Researcher: The target is a PilT protein domain protein from Pseudomonadota, with this sequence: MKYLLDTHALVWWLMDDPRLSAAARAALTNGDNEVAASAVSAFEIATKHRLGKWPEVGTLCADFVTYVMAERFVLLPVEPSHALLAGQLTGDHKDPFDRLLAAQSKLESLTLVTADKAFNVFDVECLW

The starting design is this 63-residue minibinder: MQKERFVKIVVRRALRNDGIDEEDASAILEKAKELLEGAEDDEDYAEVAREILEEIREVAEAQ

The predicted pose of the binder on its target:
């Protein structure tokens, strides 16, 4: 089974935050599940930390790769095909981070771990 | 959330995930605690985490 974490799910997992749902936690705890963390999430946390909107991710931003690799998650780069599809997706959700994650979920055939029902407009498979 | 708490959570999960025995895990956690006492900014905390996670990897490979 293959999962893609949205940015908040990734951060909540890394911080052991109770906002992570029981279903998401069970899926991530199961070592047989292959889990991807996207470069999009690195961009999102770095952006929001710089803007002062997410101060608690500062240590994560300082070495994103180290923390993701420690969880044995797959580091998923952004390819031009991901970026093109993200720009092309129809749907009334304009957040560029979310559009990129949705595009990656579709093209890589991943189930997106997210609490955000806004992803439903993109017809991606979600877990929460 | 304090930066120290973040590093401790990540370290404890790595110890559990890699199946590090209790004696080695306790020694690694004590070392992490000592190194974290000297950390001041995000880069310091990241450097401590990097050092400790590398040690966990090395201990896990030796098991």
């Amino acid at each position: 089974m293959k999962y893609l974490l949205d940015t908040h799910a990734l951060v909540w997992w890394l911080m052991d935050d109770p906002r992570l749902s029981a279903a998401a936690r069970a899926a991530l705890t199961n070592g047989d599940n292959e889990v991807a963390a996207s470069a999009v999430s690195a961009f999102e946390i770095a952006t929001k930390h710089r803007l002062g909107k997410w101060p608690e991710v500062g240590t994560l931003c300082a070495d994103f790769v180290t923390y993701v690799m420690a969880e044995r998650f797959v580091l998923l780069p952004v390819e031009p095909s991901h970026a093109l599809l993200a720009g092309q997706l129809t749907g009334d959700h304009k957040d560029p981070f979310d559009r990129l994650l949705a595009a990656q979920s579709k093209l890589e055939s991943l189930t997106l771990v997210t609490a955000d029902k806004a992803f439903n407009v993109f017809d991606v498979e979600c877990l929460w | 959330m304090q930066k120290e708490r973040f590093v401790k959570i990540v370290v404890r999960r790595a110890l559990r995930n890699d199946g590090i025995d209790e004696e080695d895990a306790s020694a690694i956690l004590e070392k992490a605690k000592e190194l974290l006492e000297g950390a001041e900014d995000d880069e310091d905390y990241a450097e401590v985490a990097r050092e400790i996670l590398e040690e966990i990897r090395e201990v896990a490979e030796a098991q």

Modeller: All the structures and outcomes here are computed predictions, and none has been checked by experiment.

Researcher: Would the binder mutation R13M be a step backward?

Modeller: Yes, predicted binding worsens. In helix 1, the positively charged Arg13 becomes a neutral, hydrophobic methionine. Neither version is placed reliably on the target, so no contact explains the decline. The starting sequence remains the working design, the one each new trial builds on.

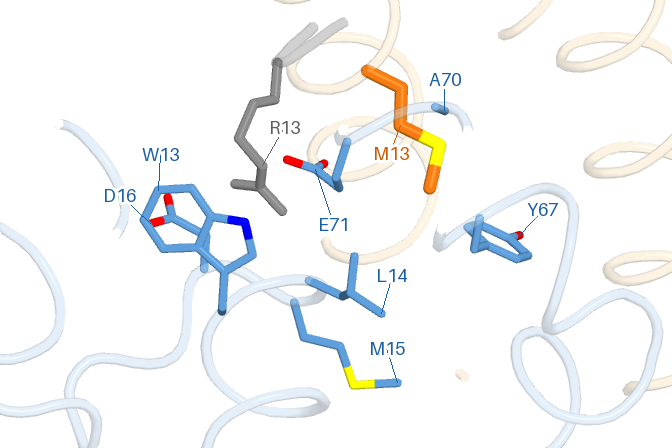
R13M is shown with the old side chain in gray, the new one in orange, and target residues including Trp13, Asp16 and Glu71 in blue. Only one of the repeated predictions is pictured each time, with dashes for its possible hydrogen bonds; the text goes by what most predictions agree on, which may be fewer bonds.

Researcher: Describe how the A46R variant binds compared with the working design.

Modeller: It is predicted to bind more weakly. The small Ala46 in the binder's helix 3 gives way to a long, charged side chain. With the binding geometry uncertain before and after, I can't say whether size or charge is responsible. Ala46 stays.

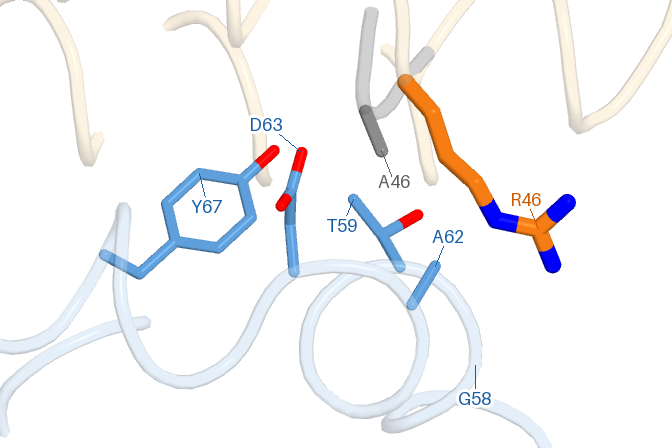
A46R is shown with target residues Thr59, Asp63 and Tyr67.

Researcher: Does M1W+R50I compromise binding?

Modeller: Yes, the prediction is that it does. The binder gains a bulky ring at Met1, in its terminal loop, and trades the charged Arg50 in helix 3 for a branched hydrocarbon. The added hydrophobic surface produces no well-defined interface, and both mutations are dropped.

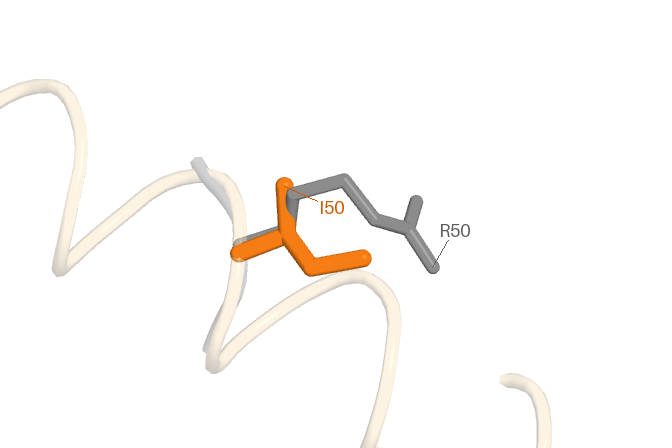
R50I is shown with the old binder laid onto the new pose and no target residue near enough to draw.

Researcher: Does M1W+D18Y enhance binding to the target?

Modeller: No, predicted binding is essentially unaltered. The same tryptophan now comes with an aromatic replacement for the binder's acidic Asp18 in helix 1. There is still no dependable placement from which to read contacts, and the working design stays as it is.

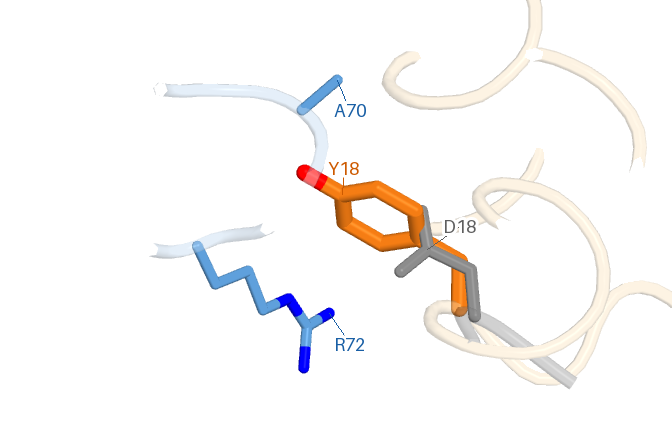
D18Y is shown with target residues Ala70 and Arg72.

Researcher: Suppose K3H+R13E were present. Would this become a poorer binder?

Modeller: Yes, a poorer one, as modelled. The binder's helix 1 loses positive charge at Lys3 and has its charge reversed at Arg13. Its position on the target remains unresolved, and this trial can't separate the two effects. Neither mutation is kept.

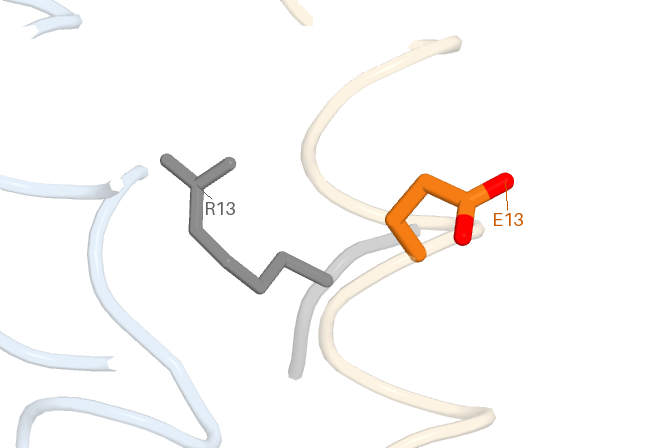
R13E is shown with the old binder laid onto the new pose, with no target residue within drawing range.

Researcher: If V10Y were made, would binding suffer?

Modeller: Yes, binding is expected to suffer. A compact valine in the binder's helix 1 becomes a large aromatic residue with a hydroxyl group. It may be too bulky, but there are no trustworthy contacts to support that guess. Val10 stays.

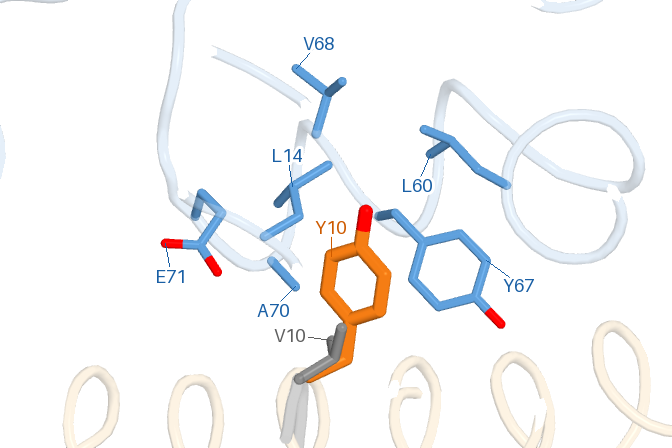
V10Y is shown with target residues including Leu14, Tyr67 and Glu71.

Researcher: Would Y45F+A46Q be a step backward?

Modeller: Yes, computed binding worsens. In the binder's helix 3, Tyr45 loses its hydroxyl and the neighbouring Ala46 gains a long amide side chain. The complex is too uncertain to show why this hurts, and the pair is set aside.

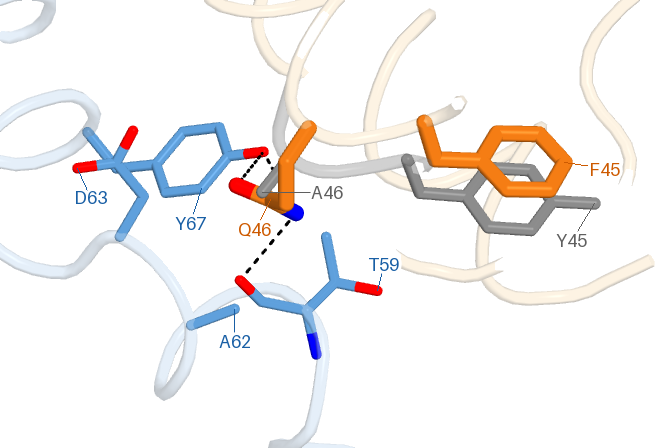
Y45F+A46Q is shown with target residues Thr59, Ala62, Asp63 and Tyr67.

Researcher: How does the F6Y+E43W variant bind compared with the working design?

Modeller: More weakly, according to the prediction. The binder's Phe6 in helix 1 gains a hydroxyl, and its acidic Glu43 in helix 3 becomes tryptophan. Again no credible interface emerges to explain the result, so the working design is still the starting sequence.

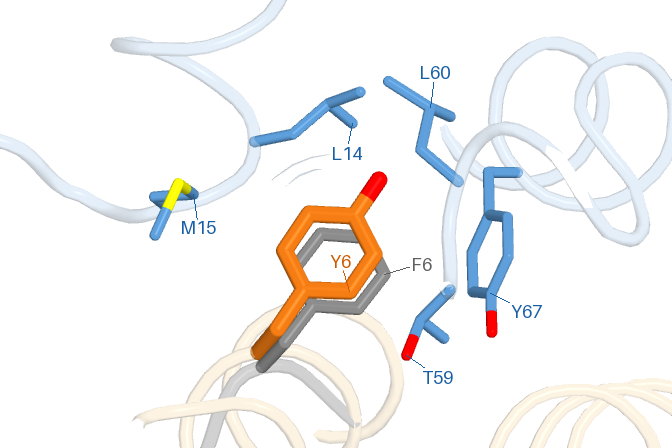
F6Y is shown with target residues Leu14, Met15, Thr59, Leu60 and Tyr67.

Researcher: Does K3P compromise binding relative to the working design?

Modeller: No, it's a large predicted improvement. With Lys3 the binder has no settled position. With Pro3 it takes up a well-defined one, and the proline rests against the target's Thr59.

That contact seems small for so large an effect. Proline restricts the backbone and is often well suited to the first turn of a helix, so it may help shape the start of helix 1. Removing the lysine's charge could also contribute. K3P enters the working design.

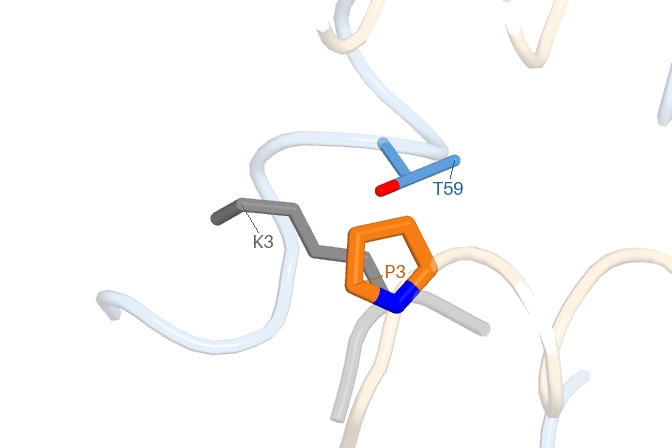
K3P is shown with target residue Thr59.

Researcher: Does the I9T+V10A variant enhance binding?

Modeller: Yes, it enhances predicted binding. Both mutations shrink side chains in the binder's helix 1. Ile9 lies against the target's Met15 and Asp16, and Thr9 keeps those contacts while adding the target's Leu14. Val10 presses on the target's Tyr67, whereas Ala10 only grazes Tyr67 and Glu71.

Elsewhere, the binder's Arg5 gains hydrogen bonds to the target backbone at Met15 and Asp16 and settles against Met15. The binder's Phe6 loses contact with target Leu60, and its Arg13 loses both packing and a hydrogen bond at target Leu14. Smaller side chains may let the helix seat differently, though neither mutation can be credited alone. Both are carried forward.

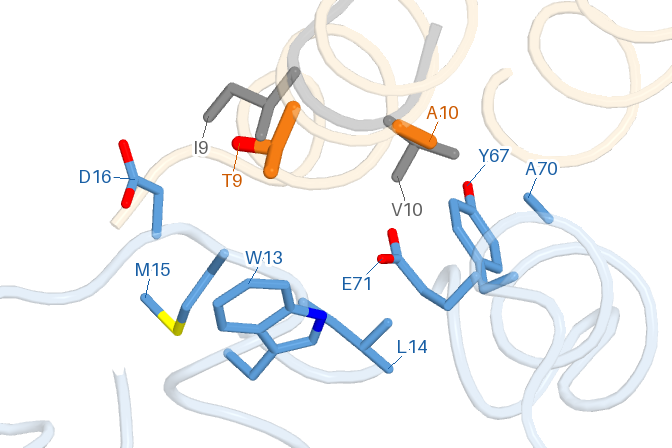
I9T+V10A is shown with target residues including Leu14, Met15, Asp16, Tyr67 and Glu71.

Researcher: Suppose F6L+A46N were present. Would the binder become a poorer one?

Modeller: No, a better one, by prediction. The binder's Phe6 sits in a largely hydrophobic patch formed by the target's Val11, Leu14, Met15, Val57, Thr59 and Tyr67. Leu6 gives up Val11 and Val57 but reaches Leu60. In helix 3, Ala46 offers only a hydrogen bond from its own backbone to target Thr59. Asn46 hydrogen bonds to the target's Thr59 backbone and to Tyr67, and lies against Asp63 and Tyr67.

The binder's Ala10 also closes on target Tyr67, while its Thr9 leaves target Leu14. Its Asp42 swaps a hydrogen bond from its backbone to target Thr59 for one from its side chain, and loses touch with target Gly58. Leucine plausibly preserves the hydrophobic fit while the short amide adds polar pairing, but the trial doesn't separate them. Both join the working design.

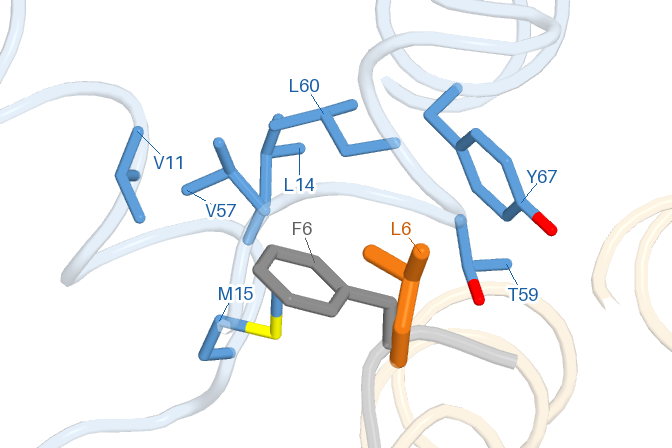
F6L is shown with target residues Val11, Leu14, Met15, Val57, Thr59, Leu60 and Tyr67.

Researcher: If R16E were made, would binding to the target suffer?

Modeller: No, it is expected to hold steady. The binder's Arg16 in helix 1 only brushes target Thr29, and Glu16 makes no lasting contact. Meanwhile, binder Gln2 meets target Glu56, and binder Met1 leaves target Met15. Tolerance of a charge reversal suggests that position 16 is peripheral. The working design keeps Arg16.

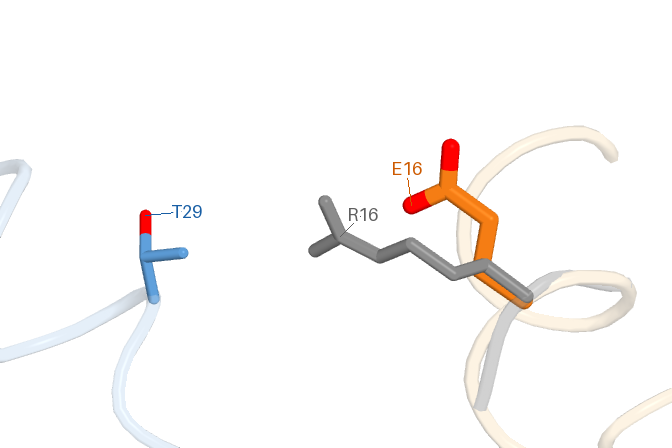
R16E is shown with target residue Thr29.

Researcher: Would D44E+Y45F set this binder back?

Modeller: No, the prediction is more like standing still. Both are conservative mutations in the binder's helix 3. Position 44 has no persistent target contact with either acid, and either ring at 45 only skims the target's Thr59 and Tyr67. Here too, binder Gln2 picks up target Glu56 and binder Met1 loses target Met15. The Tyr45 hydroxyl appears dispensable, but neither mutation is adopted.

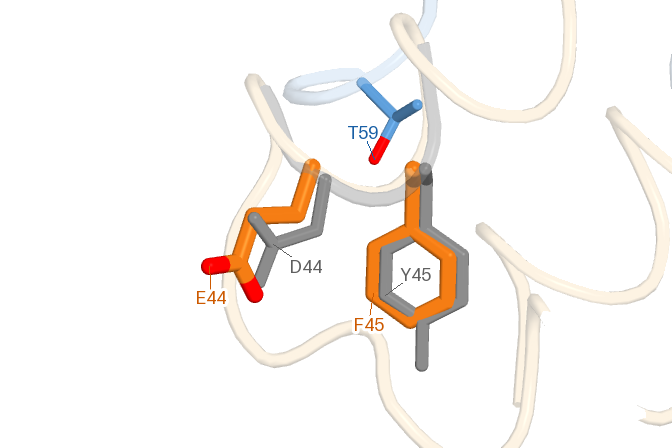
D44E+Y45F is shown with target residue Thr59.

Researcher: Describe how the R12H+R13M variant binds compared with the working design.

Modeller: It is predicted to bind far more weakly. In the working design, Arg12 makes only glancing contact with target Asp16. Its helix 1 neighbour Arg13 forms salt bridges with the target's Asp16 and Glu71, lies against target Trp13 and hydrogen bonds to that residue's backbone, despite the like charge of target Arg25 nearby.

The variant has no reliable placement at all. Methionine can supply packing but no salt bridges, so losing Arg13 is the likelier cause, although R12H may contribute. Both arginines stay.

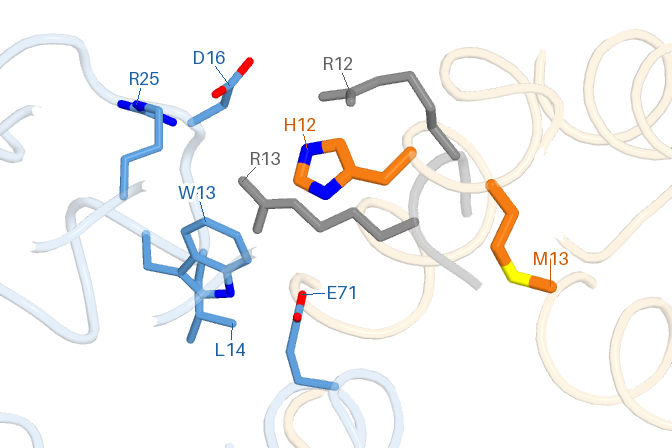
R12H+R13M is shown laid onto the earlier design's pose, with target residues Trp13, Leu14, Asp16, Arg25 and Glu71.

Researcher: Does R50L compromise binding?

Modeller: Yes, it compromises modelled binding. The binder's Arg50 in helix 3 forms a salt bridge with target Asp63. Leu50 loses this and leans on target Thr66 instead. The new packing apparently doesn't repay the lost charge pair, so Arg50 is retained.

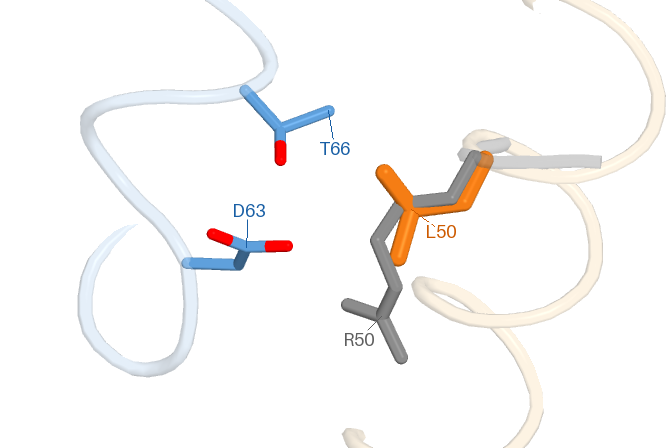
R50L is shown with target residues Asp63 and Thr66.

Researcher: Does R12E+R13E enhance binding?

Modeller: No, it sharply reduces predicted binding. The binder no longer holds a definite position on the target. Where Arg12 sits near target Asp16, and Arg13 bridges target Asp16 and Glu71, glutamates would face acidic side chains. Repulsion and lost salt bridges are a reasonable explanation, and the target's nearby Arg25 doesn't appear to compensate. The pair is discarded.

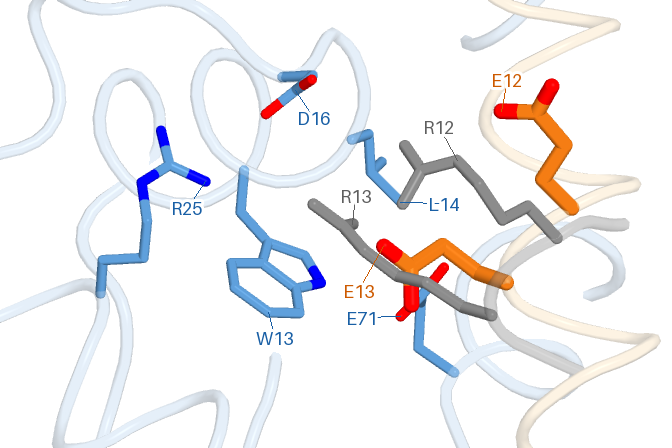
R12E+R13E is shown with target residues Trp13, Leu14, Asp16, Arg25 and Glu71.

Researcher: Suppose the binder carried M1R+N17D. Would it be a poorer binder?

Modeller: Yes, a far poorer one in the prediction. The binder's Met1 nestles against the target's Met15 and Glu56, and its Asn17 in helix 1 uses its backbone to hydrogen bond with target Arg72. With both positions charged, the binding arrangement becomes uncertain.

Arginine may be a poor partner for target Met15, but aspartate could in principle keep a backbone bond, so the contacts don't fully explain a loss this large. Neither mutation can be blamed alone, and neither is kept.

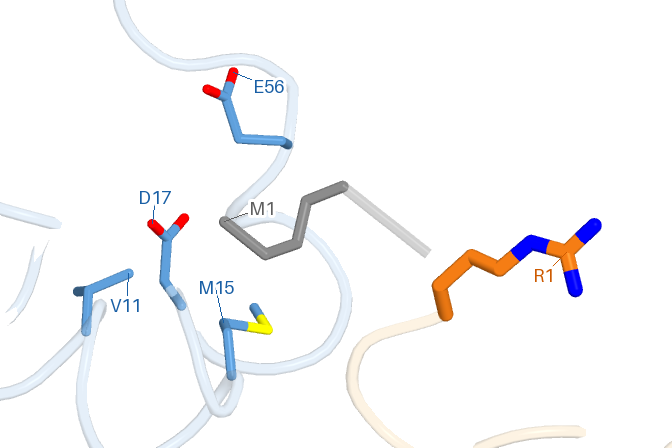
M1R is shown laid onto the earlier design's pose, with target residues Val11, Met15, Asp17 and Glu56.

Researcher: If L6R were made, would binding suffer?

Modeller: Yes, it is predicted to suffer severely. The binder's Leu6 is tucked among the target's Leu14, Met15, Thr59, Leu60 and Tyr67, and with Arg6 no dependable interface remains. The likely reason is the cost of burying a charge in a mostly nonpolar patch with no acidic partner. Leu6 stays.

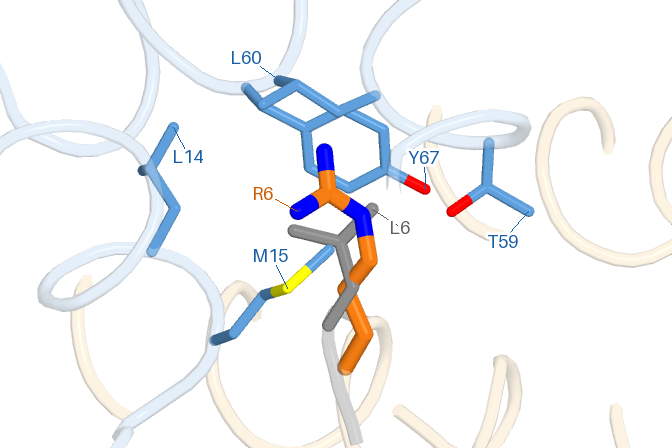
L6R is shown with target residues Leu14, Met15, Thr59, Leu60 and Tyr67.

Researcher: Which design comes out best overall?

Modeller: The one carrying K3P+F6L+I9T+V10A+A46N. It is predicted to bind far better than the starting design, with a confidently modelled interface. Its sequence is: MQPERLVKTAVRRALRNDGIDEEDASAILEKAKELLEGAEDDEDYNEVAREILEEIREVAEAQ

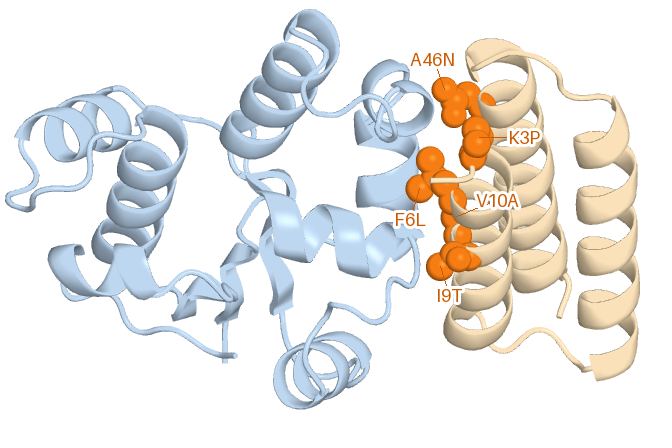
The whole final complex is shown with the target in pale blue, the binder in pale orange, and side chains that differ from the start as orange spheres.

Researcher: What does this target want from a binder?

Modeller: The predictions favor a hydrophobic centre bordered by hydrogen bonds and salt bridges, presented by helices 1 and 3. On the binder's helix 1, Pro3 beside target Thr59 gives the clearest gain from a single mutation. Position 6 calls for a nonpolar side chain such as leucine, facing the target's Leu14, Met15, Leu60 and Tyr67, and the small Thr9 and Ala10 are favored as a pair. The binder's Val7, Ala10 and Ala49 gather around target Tyr67, while its Leu53 covers target Ala70.

Around that centre, the predictions favor complementary charges: binder Arg13 with target Asp16 and Glu71, and binder Arg50 with target Asp63. Binder Asp18 also pairs with target Arg72, though no trial isolates its value. Hydrogen bonds run from binder Arg5 to the target backbone at Met15 and Asp16, from binder Asp42 to target Thr59, and from binder Asn46, favored together with Leu6, to target Thr59 and Tyr67.

Binder positions 16, 44 and 45 appear tolerant of the substitutions tried at this interface. The changes to avoid, on these predictions, are putting arginine at position 6, replacing the arginines at 12 and 13 with neutral or acidic residues, trading the Arg50 salt bridge for hydrophobic contact, and combining M1R with N17D.